A site that mixes greasy side chains with charged and polar groups poses a double problem: a binder must cover the hydrophobic surface without leaving buried polar groups unpaired. Our example is a leucine-binding protein domain-containing protein from Pseudomonadota, approached by a 64-residue minibinder with two helices. All structures and binding outcomes here come from computer prediction, not from measurement.

Target sequence: MKKKFPYFNCFTYIIFMGFLEVMAAKGIYVPLFTYRTGPFAGSGIPNANGMSDYLNMLNERDGGIGGVPLIVEECETGYNTKKGVECYEKVKPKNPVVINPYSTGITLQLIPKAPVDKIPVHSMGYGLSAAADGSVFPWVFNYPSTYWNQASAIIKYIGHQEGGMSNLKGKKIGFIFLESGYGREPIPLFEELAGELGYELFTIPVAFKESQNQSSHWLKVRKEKPDWMIMWGWGVMNPTAIKEATRIRFNMEKFVGVWWSGGEDDARPAGKAAKGYKSQISTE

Starting binder: SLSLDGLPPEEQKEVAQRLYDGGLDVDEEVFELWEDGELSEEESQFLKMIAIAVINFAKSVLEQ

Backbone model:
Amino acid sequence: MKKKFPYFNCFTYIIFMGFLEVMAAKGIYVPLFTYRTGPFAGSGIPNANGMSDYLNMLNERDGGIGGVPLIVEECETGYNTKKGVECYEKVKPKNPVVINPYSTGITLQLIPKAPVDKIPVHSMGYGLSAAADGSVFPWVFNYPSTYWNQASAIIKYIGHQEGGMSNLKGKKIGFIFLESGYGREPIPLFEELAGELGYELFTIPVAFKESQNQSSHWLKVRKEKPDWMIMWGWGVMNPTAIKEATRIRFNMEKFVGVWWSGGEDDARPAGKAAKGYKSQISTE
Amino acid sequence: SLSLDGLPPEEQKEVAQRLYDGGLDVDEEVFELWEDGELSEEESQFLKMIAIAVINFAKSVLEQ
Repeated sequence: MKKKFPYFNCFTYIIFMGFLEVMAAKGIYVPLFTYRTGPFAGSGIPNANGMSDYLNMLNERDGGIGGVPLIVEECETGYNTKKGVECYEKVKPKNPVVINPYSTGITLQLIPKAPVDKIPVHSMGYGLSAAADGSVFPWVFNYPSTYWNQASAIIKYIGHQEGGMSNLKGKKIGFIFLESGYGREPIPLFEELAGELGYELFTIPVAFKESQNQSSHWLKVRKEKPDWMIMWGWGVMNPTAIKEATRIRFNMEKFVGVWWSGGEDDARPAGKAAKGYKSQISTE
Repeated sequence: SLSLDGLPPEEQKEVAQRLYDGGLDVDEEVFELWEDGELSEEESQFLKMIAIAVINFAKSVLEQ
């Protein structure tokens, strides 16, 4: 039995669908700064391959992020400052979502440019290792970059800030962490040092799903009134924690993050709330 | 930078919601791959930064 109903204009539907597909197919432009050549190529080649493979997999499996394609373009820097600035200038007109220069030398050259160009430039975390030159964190050691070494270095930093390790006796230290093997790894060390040095420790797990909803966690911090807070965070957990710490009026000079909690991308989304926040950086 | 300006405001929020959810999924997946030893620290840092940038863009659209 043939149905009698109005026919839709198929040409109109095709044009409308094509227009929406074009709007949705505007991609996330991701310049990948690589150092497949130059003095660090041994690490640069596998590193670039790993990042490219994952980004390509996201496009193939998911159609990008949230169905929005990733447009990946490599720019080879050779770990060279001049070439890195050349890469920056080359990719700038394409409105990159983020740039990671992978080099302190390149990053330093981009610091005055990025605010003027309004392009997010993210670097490796910076914190306790900034004092490796002895000016800010004179007790930070160039150990192999294990999380136990980082946990020990943070406690030594806190002790130095309190005027000596013996002055940690009676202090209260809170540890907020991503509920994971990563986040729990330093706890036995913090507990051992609490027994040796006489500080009190309390812990606050944050599940991945709680990463952006930390109000109850920080209400507990406010009730505990710790002298110091330490964070083993990841991704969006970090800026949320920094904002919550500021909202409860915690002294941000007494808030210290691990290497994964110390990048500009971890602090910058918190804006002015990040003032005074410290972190460990990797020396690897 | 990512832009949705070519879409009507209601559609912008729908796409932004998908970007937000997808960015959170990537952030968690990168963590799991790194913790399992499948990604290096350097690879994980870059991929994490992409996820965070997408999430922050999406939040800015959703808050309008």

Each step applies its swaps to the best design so far and is judged against it. Swapped residues belong to the binder, and their partners to the target.

## Step 1: Glu11 and Leu33

We swap Glu11 to Ala and Leu33 to Gln, and predicted affinity decreases sharply. Beforehand, Glu11 only grazes target Leu20, while Leu33 rests against target Tyr54. Losing that hydrophobic contact may matter, but the variant cannot be placed reliably, so its contacts offer no explanation.

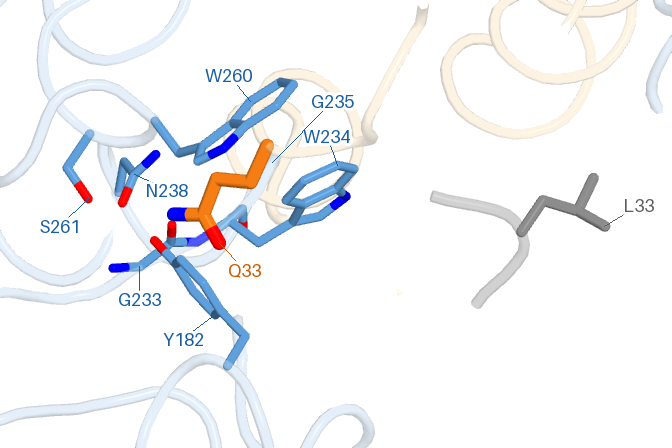
Leu33 to Gln, overlaid on the earlier pose, with the old side chain gray, the new one orange and target residues, including Trp234 and Trp260, blue. The close-ups each come from a single predicted structure, whose polar contacts are dashed; the text goes by what most predictions agree on, which may be fewer bonds.

## Step 2: Leu19, Leu24, Glu29 and Ile52

Changing Leu19 to Phe, Leu24 to Val, Glu29 to Ser and Ile52 to Pro is predicted to impair binding severely. Phe19 still meets target Val68, but Val24 loses target Val236. Ser29 gives up glutamate's salt bridge to target Arg61 and hydrogen bond to target Tyr54. Pro52 stays against target Gly235, yet proline lacks a backbone NH and may distort the second helix. Several causes are plausible.

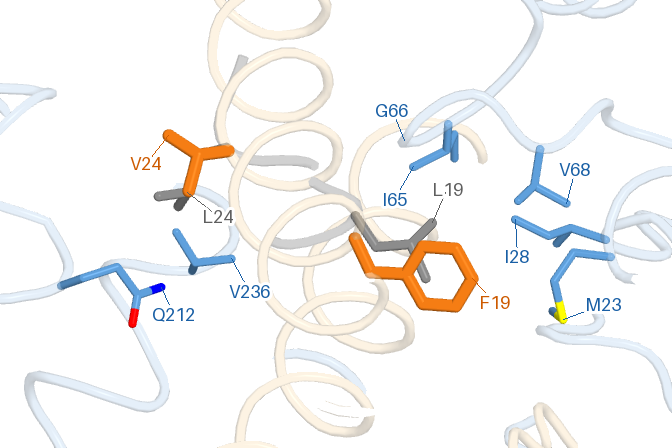
Leu19 to Phe and Leu24 to Val, with target Ile65, Val68 and Val236.

## Step 3: Glu43

With Glu43 to Gln alone, predicted affinity increases. Glutamate lies against target Asn47, Gly50 and Met51 without hydrogen bonding. Glutamine keeps the Asn47 and Met51 contacts and bonds to the backbone of target Pro46 and Asn47. The likely reason is that its amide, similar in size but neutral, can donate hydrogen bonds where a carboxylate cannot. Gln43 is carried forward.

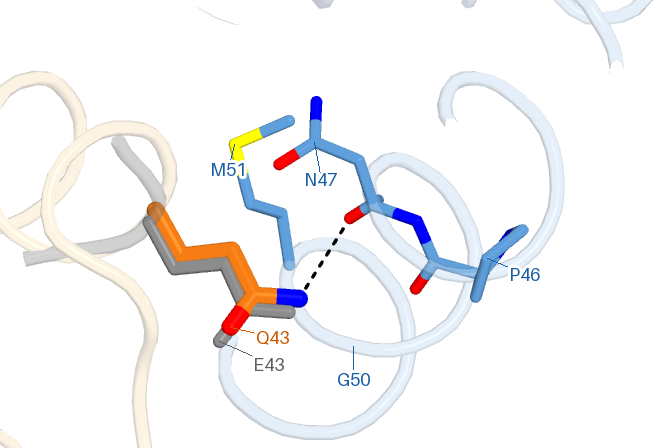
Glu43 to Gln, with target Pro46, Asn47, Gly50 and Met51.

## Step 4: Glu29, Leu33, Glu42 and Lys59

Swapping Glu29 to Tyr, Leu33 to Met, Glu42 to Trp and Lys59 to His brings a large decrease in predicted affinity. Tyr29 and Met33 still touch target Tyr54, but glutamate's hydrogen bond and salt bridge disappear. Trp42 trades hydrogen bonds with target Tyr35 and Asn47 for contact with target Met124 and Tyr126, and His59 loses the bond to target Gln212. Added bulk apparently fails to repay the lost polar pairings.

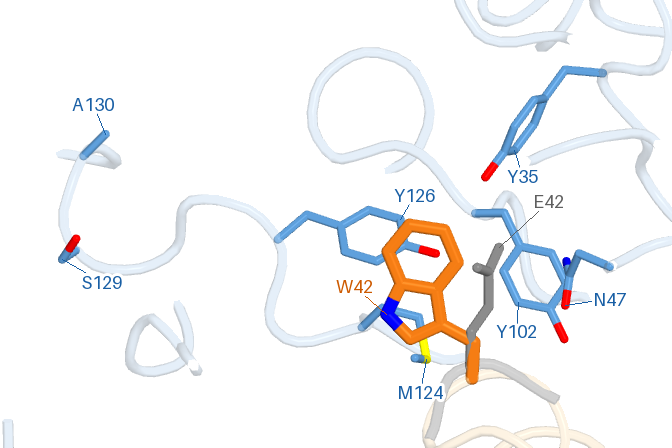
Glu42 to Trp, with target Tyr35, Asn47, Tyr102, Met124 and Tyr126.

## Step 5: Ser1, Leu2, Asp27 and Gln43

Next come Ser1 to Gln, Leu2 to Val, Asp27 to Met and Gln43 to Tyr, which together are predicted to impair binding. Gln1 gains backbone bonds around target Asn95, while Val2 loses target Val97. Met27 replaces hydrogen bonds to target Trp234 with nonpolar contact, and Tyr43 keeps glutamine's backbone partners. The mixed changes single out no cause.

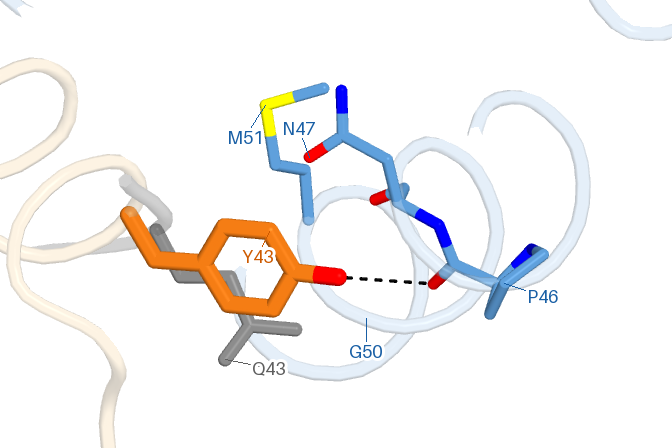
Gln43 to Tyr, with target Pro46, Asn47, Gly50 and Met51.

## Step 6: Asp25, Glu41, Glu42 and Gln45

The combination of Asp25 to Lys, Glu41 to Asn, Glu42 to Met and Gln45 to Ser is predicted to improve binding. Asp25 has no lasting partner, whereas lysine forms a salt bridge with target Asp62, despite target Arg61 nearby. Asn41 stays against target Trp260. Met42 gives up glutamate's bonds to target Tyr35 and Asn47, but lies against target Tyr102 and bonds to it through the backbone. Ser45 leaves Trp260, hydrogen bonds to target His122 and touches target Met124. Shedding acidic groups may help, though no swap is isolated. All four are kept.

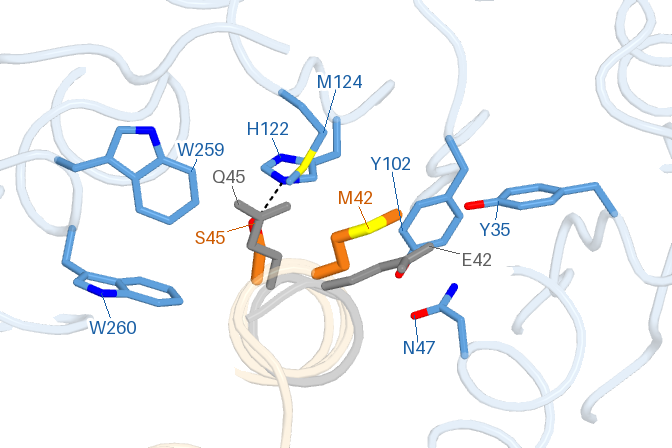
Glu42 to Met and Gln45 to Ser, with target Tyr102, His122, Met124 and Trp260.

## Step 7: Asn41 and Gln43

After Asn41 to Asp and Gln43 to Tyr, predicted affinity decreases. Asp41 keeps the contact with target Trp260 but restores a negative charge. Tyr43 bonds to target Pro46 but no longer to Asn47, and binder Met42 loses its backbone bond to target Tyr102. Either the charge or the larger ring could be responsible.

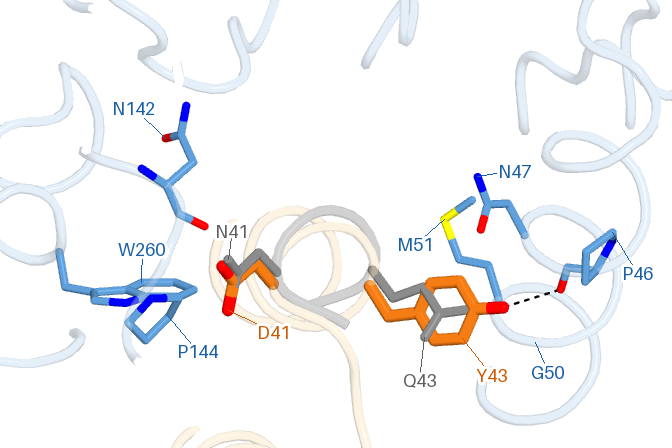
Gln43 to Tyr and Asn41 to Asp, with target Pro46, Asn47 and Trp260.

## Step 8: Asn41 and Met42

Returning Asn41 to Glu and Met42 to Glu is predicted to impair binding. Glu41 touches target Pro144 as well as Trp260. Glu42 regains the bond to target Tyr35 but loses the backbone bond to target Tyr102. Neither acid finds a salt bridge, suggesting that stripping water from these charges costs more than their contacts return.

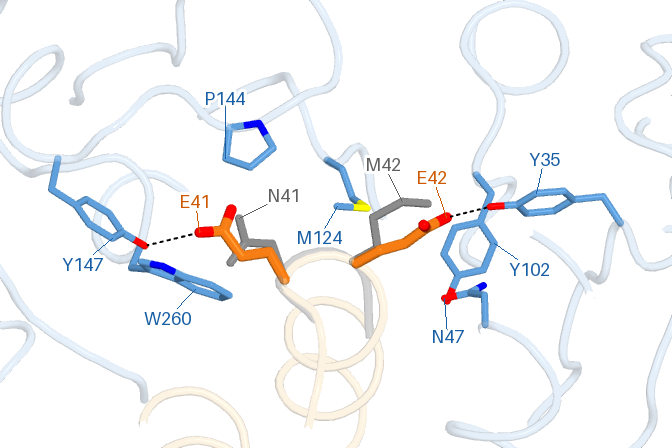
Met42 to Glu and Asn41 to Glu, with target Tyr35, Tyr102, Pro144 and Trp260.

## Step 9: Ser1, Leu19, Gln43 and Phe46

Here we swap Ser1 to Asn, Leu19 to Ile, Gln43 to Tyr and Phe46 to Trp, and predicted affinity decreases steeply. Asn1 gains a backbone bond to target Lys94, and Ile19 keeps target Val68. Tyr43 again loses the bond to target Asn47. Trp46 reaches target Leu55 and Met124 but abandons phenylalanine's contacts with target Val30, Val98 and Tyr102. The larger ring may fit this pocket poorly.

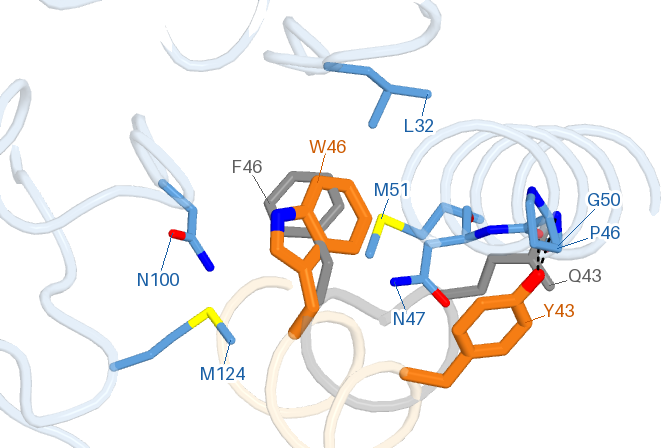
Phe46 to Trp and Gln43 to Tyr, with target Leu32, Asn47, Met51 and Asn100.

## Step 10: Ala53

Ala53 to Ile leaves predicted affinity essentially unchanged. Alanine only brushes target Val97, while isoleucine settles against both Val97 and Val98. Binder Val26 meanwhile loses target Ile65, perhaps offsetting the gain. Ala53 stays.

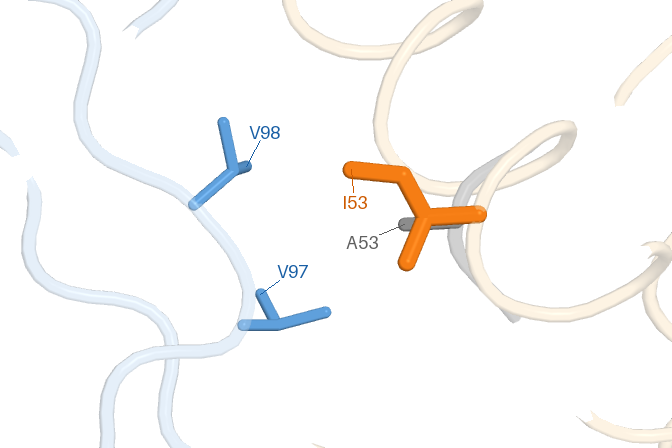
Ala53 to Ile, with target Val97 and Val98.

## Step 11: Leu19

Leu19 to Gln makes little difference to predicted affinity. Both side chains touch target Val68, although binder Arg18 loses a bond to the backbone of target Gly66. This position seems not to require a hydrophobic residue. Leu19 stays.

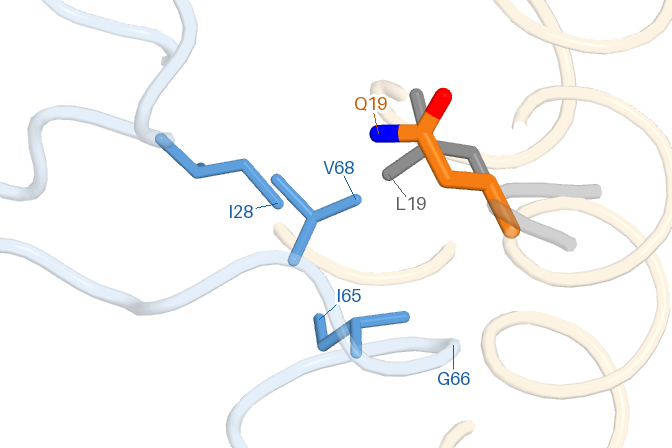
Leu19 to Gln, with target Ile65, Gly66 and Val68.

## Step 12: Leu2, Leu19, Leu47 and Lys48

Together, Leu2 to Ala, Leu19 to Ser, Leu47 to Val and Lys48 to Arg are predicted to impair binding greatly. Ala2 loses target Ile28 and Val97, Ser19 hardly reaches target Val68, and Val47 keeps target Tyr54 but loses Leu55. Arg48 retains the salt bridge to target Asp266 but not to Asp265. Shortening several leucines at once probably leaves hydrophobic surface uncovered.

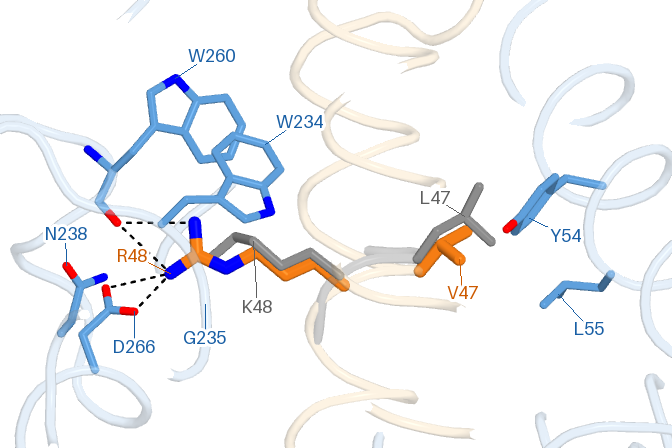
Lys48 to Arg and Leu47 to Val, with target Tyr54, Leu55, Trp260 and Asp266.

## Step 13: Phe31 and Met49

With Phe31 to Tyr and Met49 to Gln, predicted affinity holds about level. Tyr31 keeps phenylalanine's neighbors, including target Tyr182, Phe208 and Trp234, and adds a hydrogen bond to target Ser180. Gln49 keeps target Val98 and His122 but loses Asp265. The effects may be small or may cancel, and neither swap is kept.

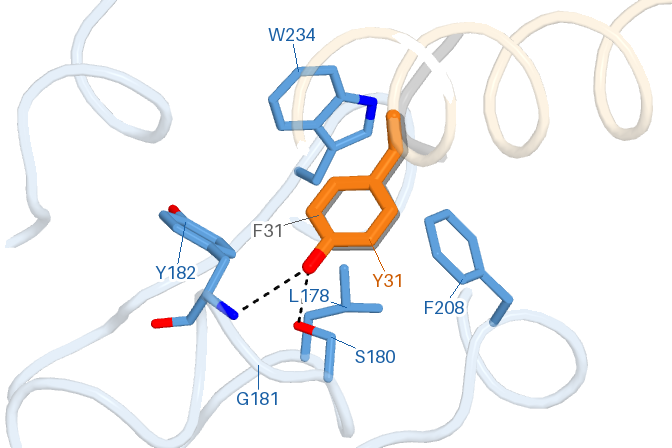
Phe31 to Tyr, with target Ser180, Tyr182, Phe208 and Trp234.

## Step 14: Leu24 and Ser40

Swapping Leu24 to Asn and Ser40 to Asn increases predicted affinity. Leu24 only skims target Gln212 and Val236, and Asn24 has no lasting partner. In the binder's connecting loop, Asn40 turns serine's faint contact with target Asn47 into a hydrogen bond, plausibly through its longer reach. The binder also shifts, losing bonds to target Gln212 and Trp234, so the new bond cannot take sole credit. Both swaps are kept.

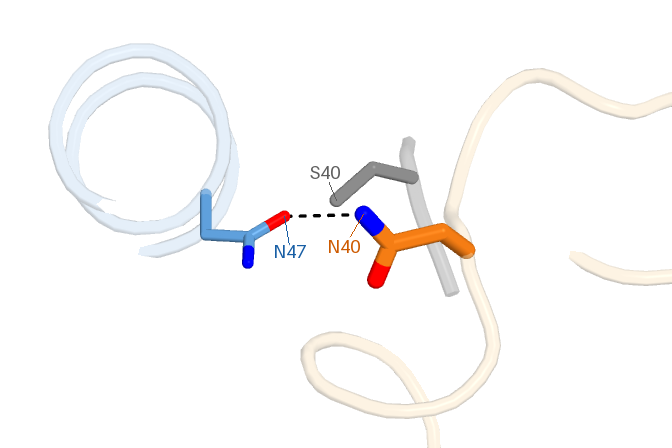
Ser40 to Asn, with target Asn47.

## Step 15: Asn41

Asn41 to Phe has no appreciable effect on predicted affinity. Asparagine now touches target Trp259, and phenylalanine adds target Met124, Tyr143 and Trp260. The contacts do not explain why this wider coverage brings no gain. Asn41 stays.

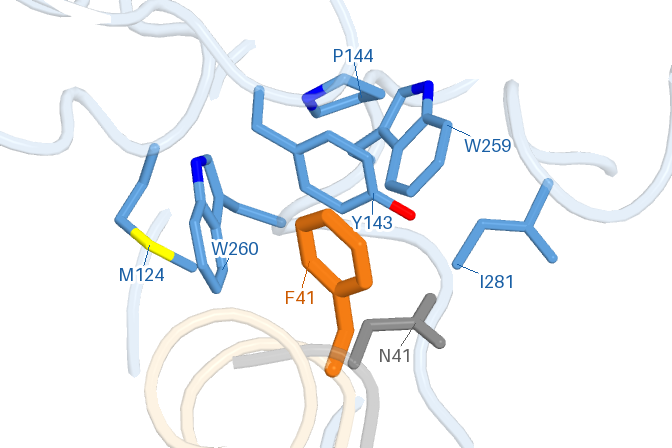
Asn41 to Phe, with target Met124, Tyr143, Trp259 and Trp260.

## Step 16: Lys25, Gln43, Phe46 and Val54

Predicted affinity decreases with Lys25 to Phe, Gln43 to Arg, Phe46 to Leu and Val54 to Leu. Phe25 loses the salt bridge to target Asp62, Arg43 loses the bonds to target Pro46 and Asn47, and Leu46 retains only target Met51 from phenylalanine's pocket. Leu54 adds target Ile28 and Val97, apparently too little to compensate, and the binder shifts.

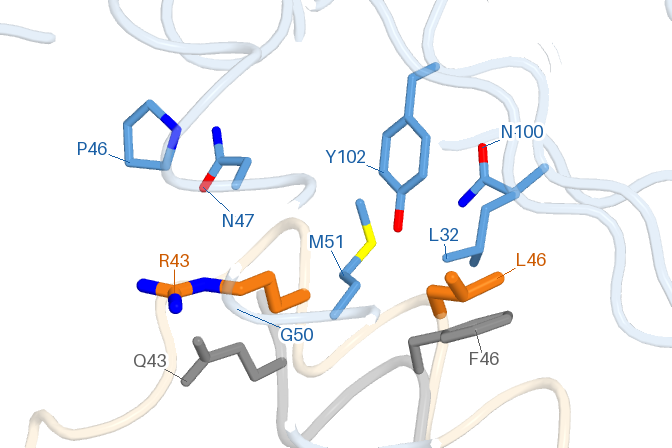
Phe46 to Leu and Gln43 to Arg, with target Leu32, Pro46, Asn47 and Met51.

## What the target wants

The best design overall comes from step 14 and carries the swaps of steps 3, 6 and 14. Its modelled interface is confident, and its predicted affinity is far higher than at the start.

Final binder: SLSLDGLPPEEQKEVAQRLYDGGNKVDEEVFELWEDGELNNMQSSFLKMIAIAVINFAKSVLEQ

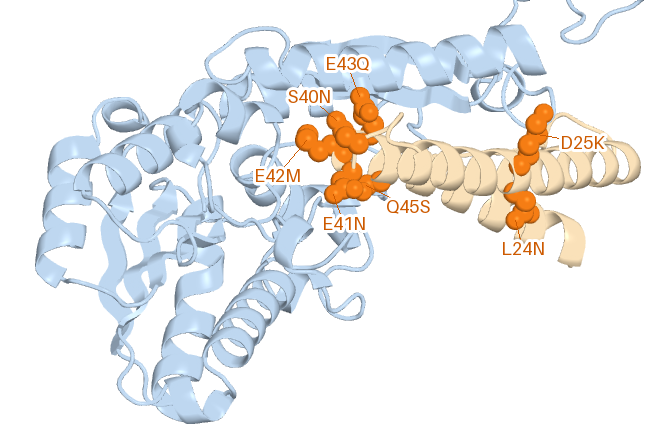
The whole final complex, with the target pale blue, the binder pale orange and side chains that differ from the start as orange spheres.

The predictions favor a hydrophobic core with well-matched polar partners around it. Binder Phe46 occupies the pocket around target Val30, Leu32 and Met51, while binder Val26, Val30, Leu33 and Leu47 cover target Tyr54. Binder Glu29 pairs with target Arg61, and binder Lys25 with target Asp62. Neutral amides at binder positions 40 and 43 suit the region around target Asn47, with Gln43 the only gain isolated to one swap. Binder Met42 lies against target Tyr102, and the small Ser45 against target Met124.

The predictions argue against acids at binder positions 41 to 43. More tentatively, since these swaps came in groups, they disfavor Tyr or Arg at 43, resizing Phe46, removing Glu29, shortening several contacting leucines and putting proline in the second helix. Extra hydrophobic bulk at 41 or 53 brings no predicted benefit.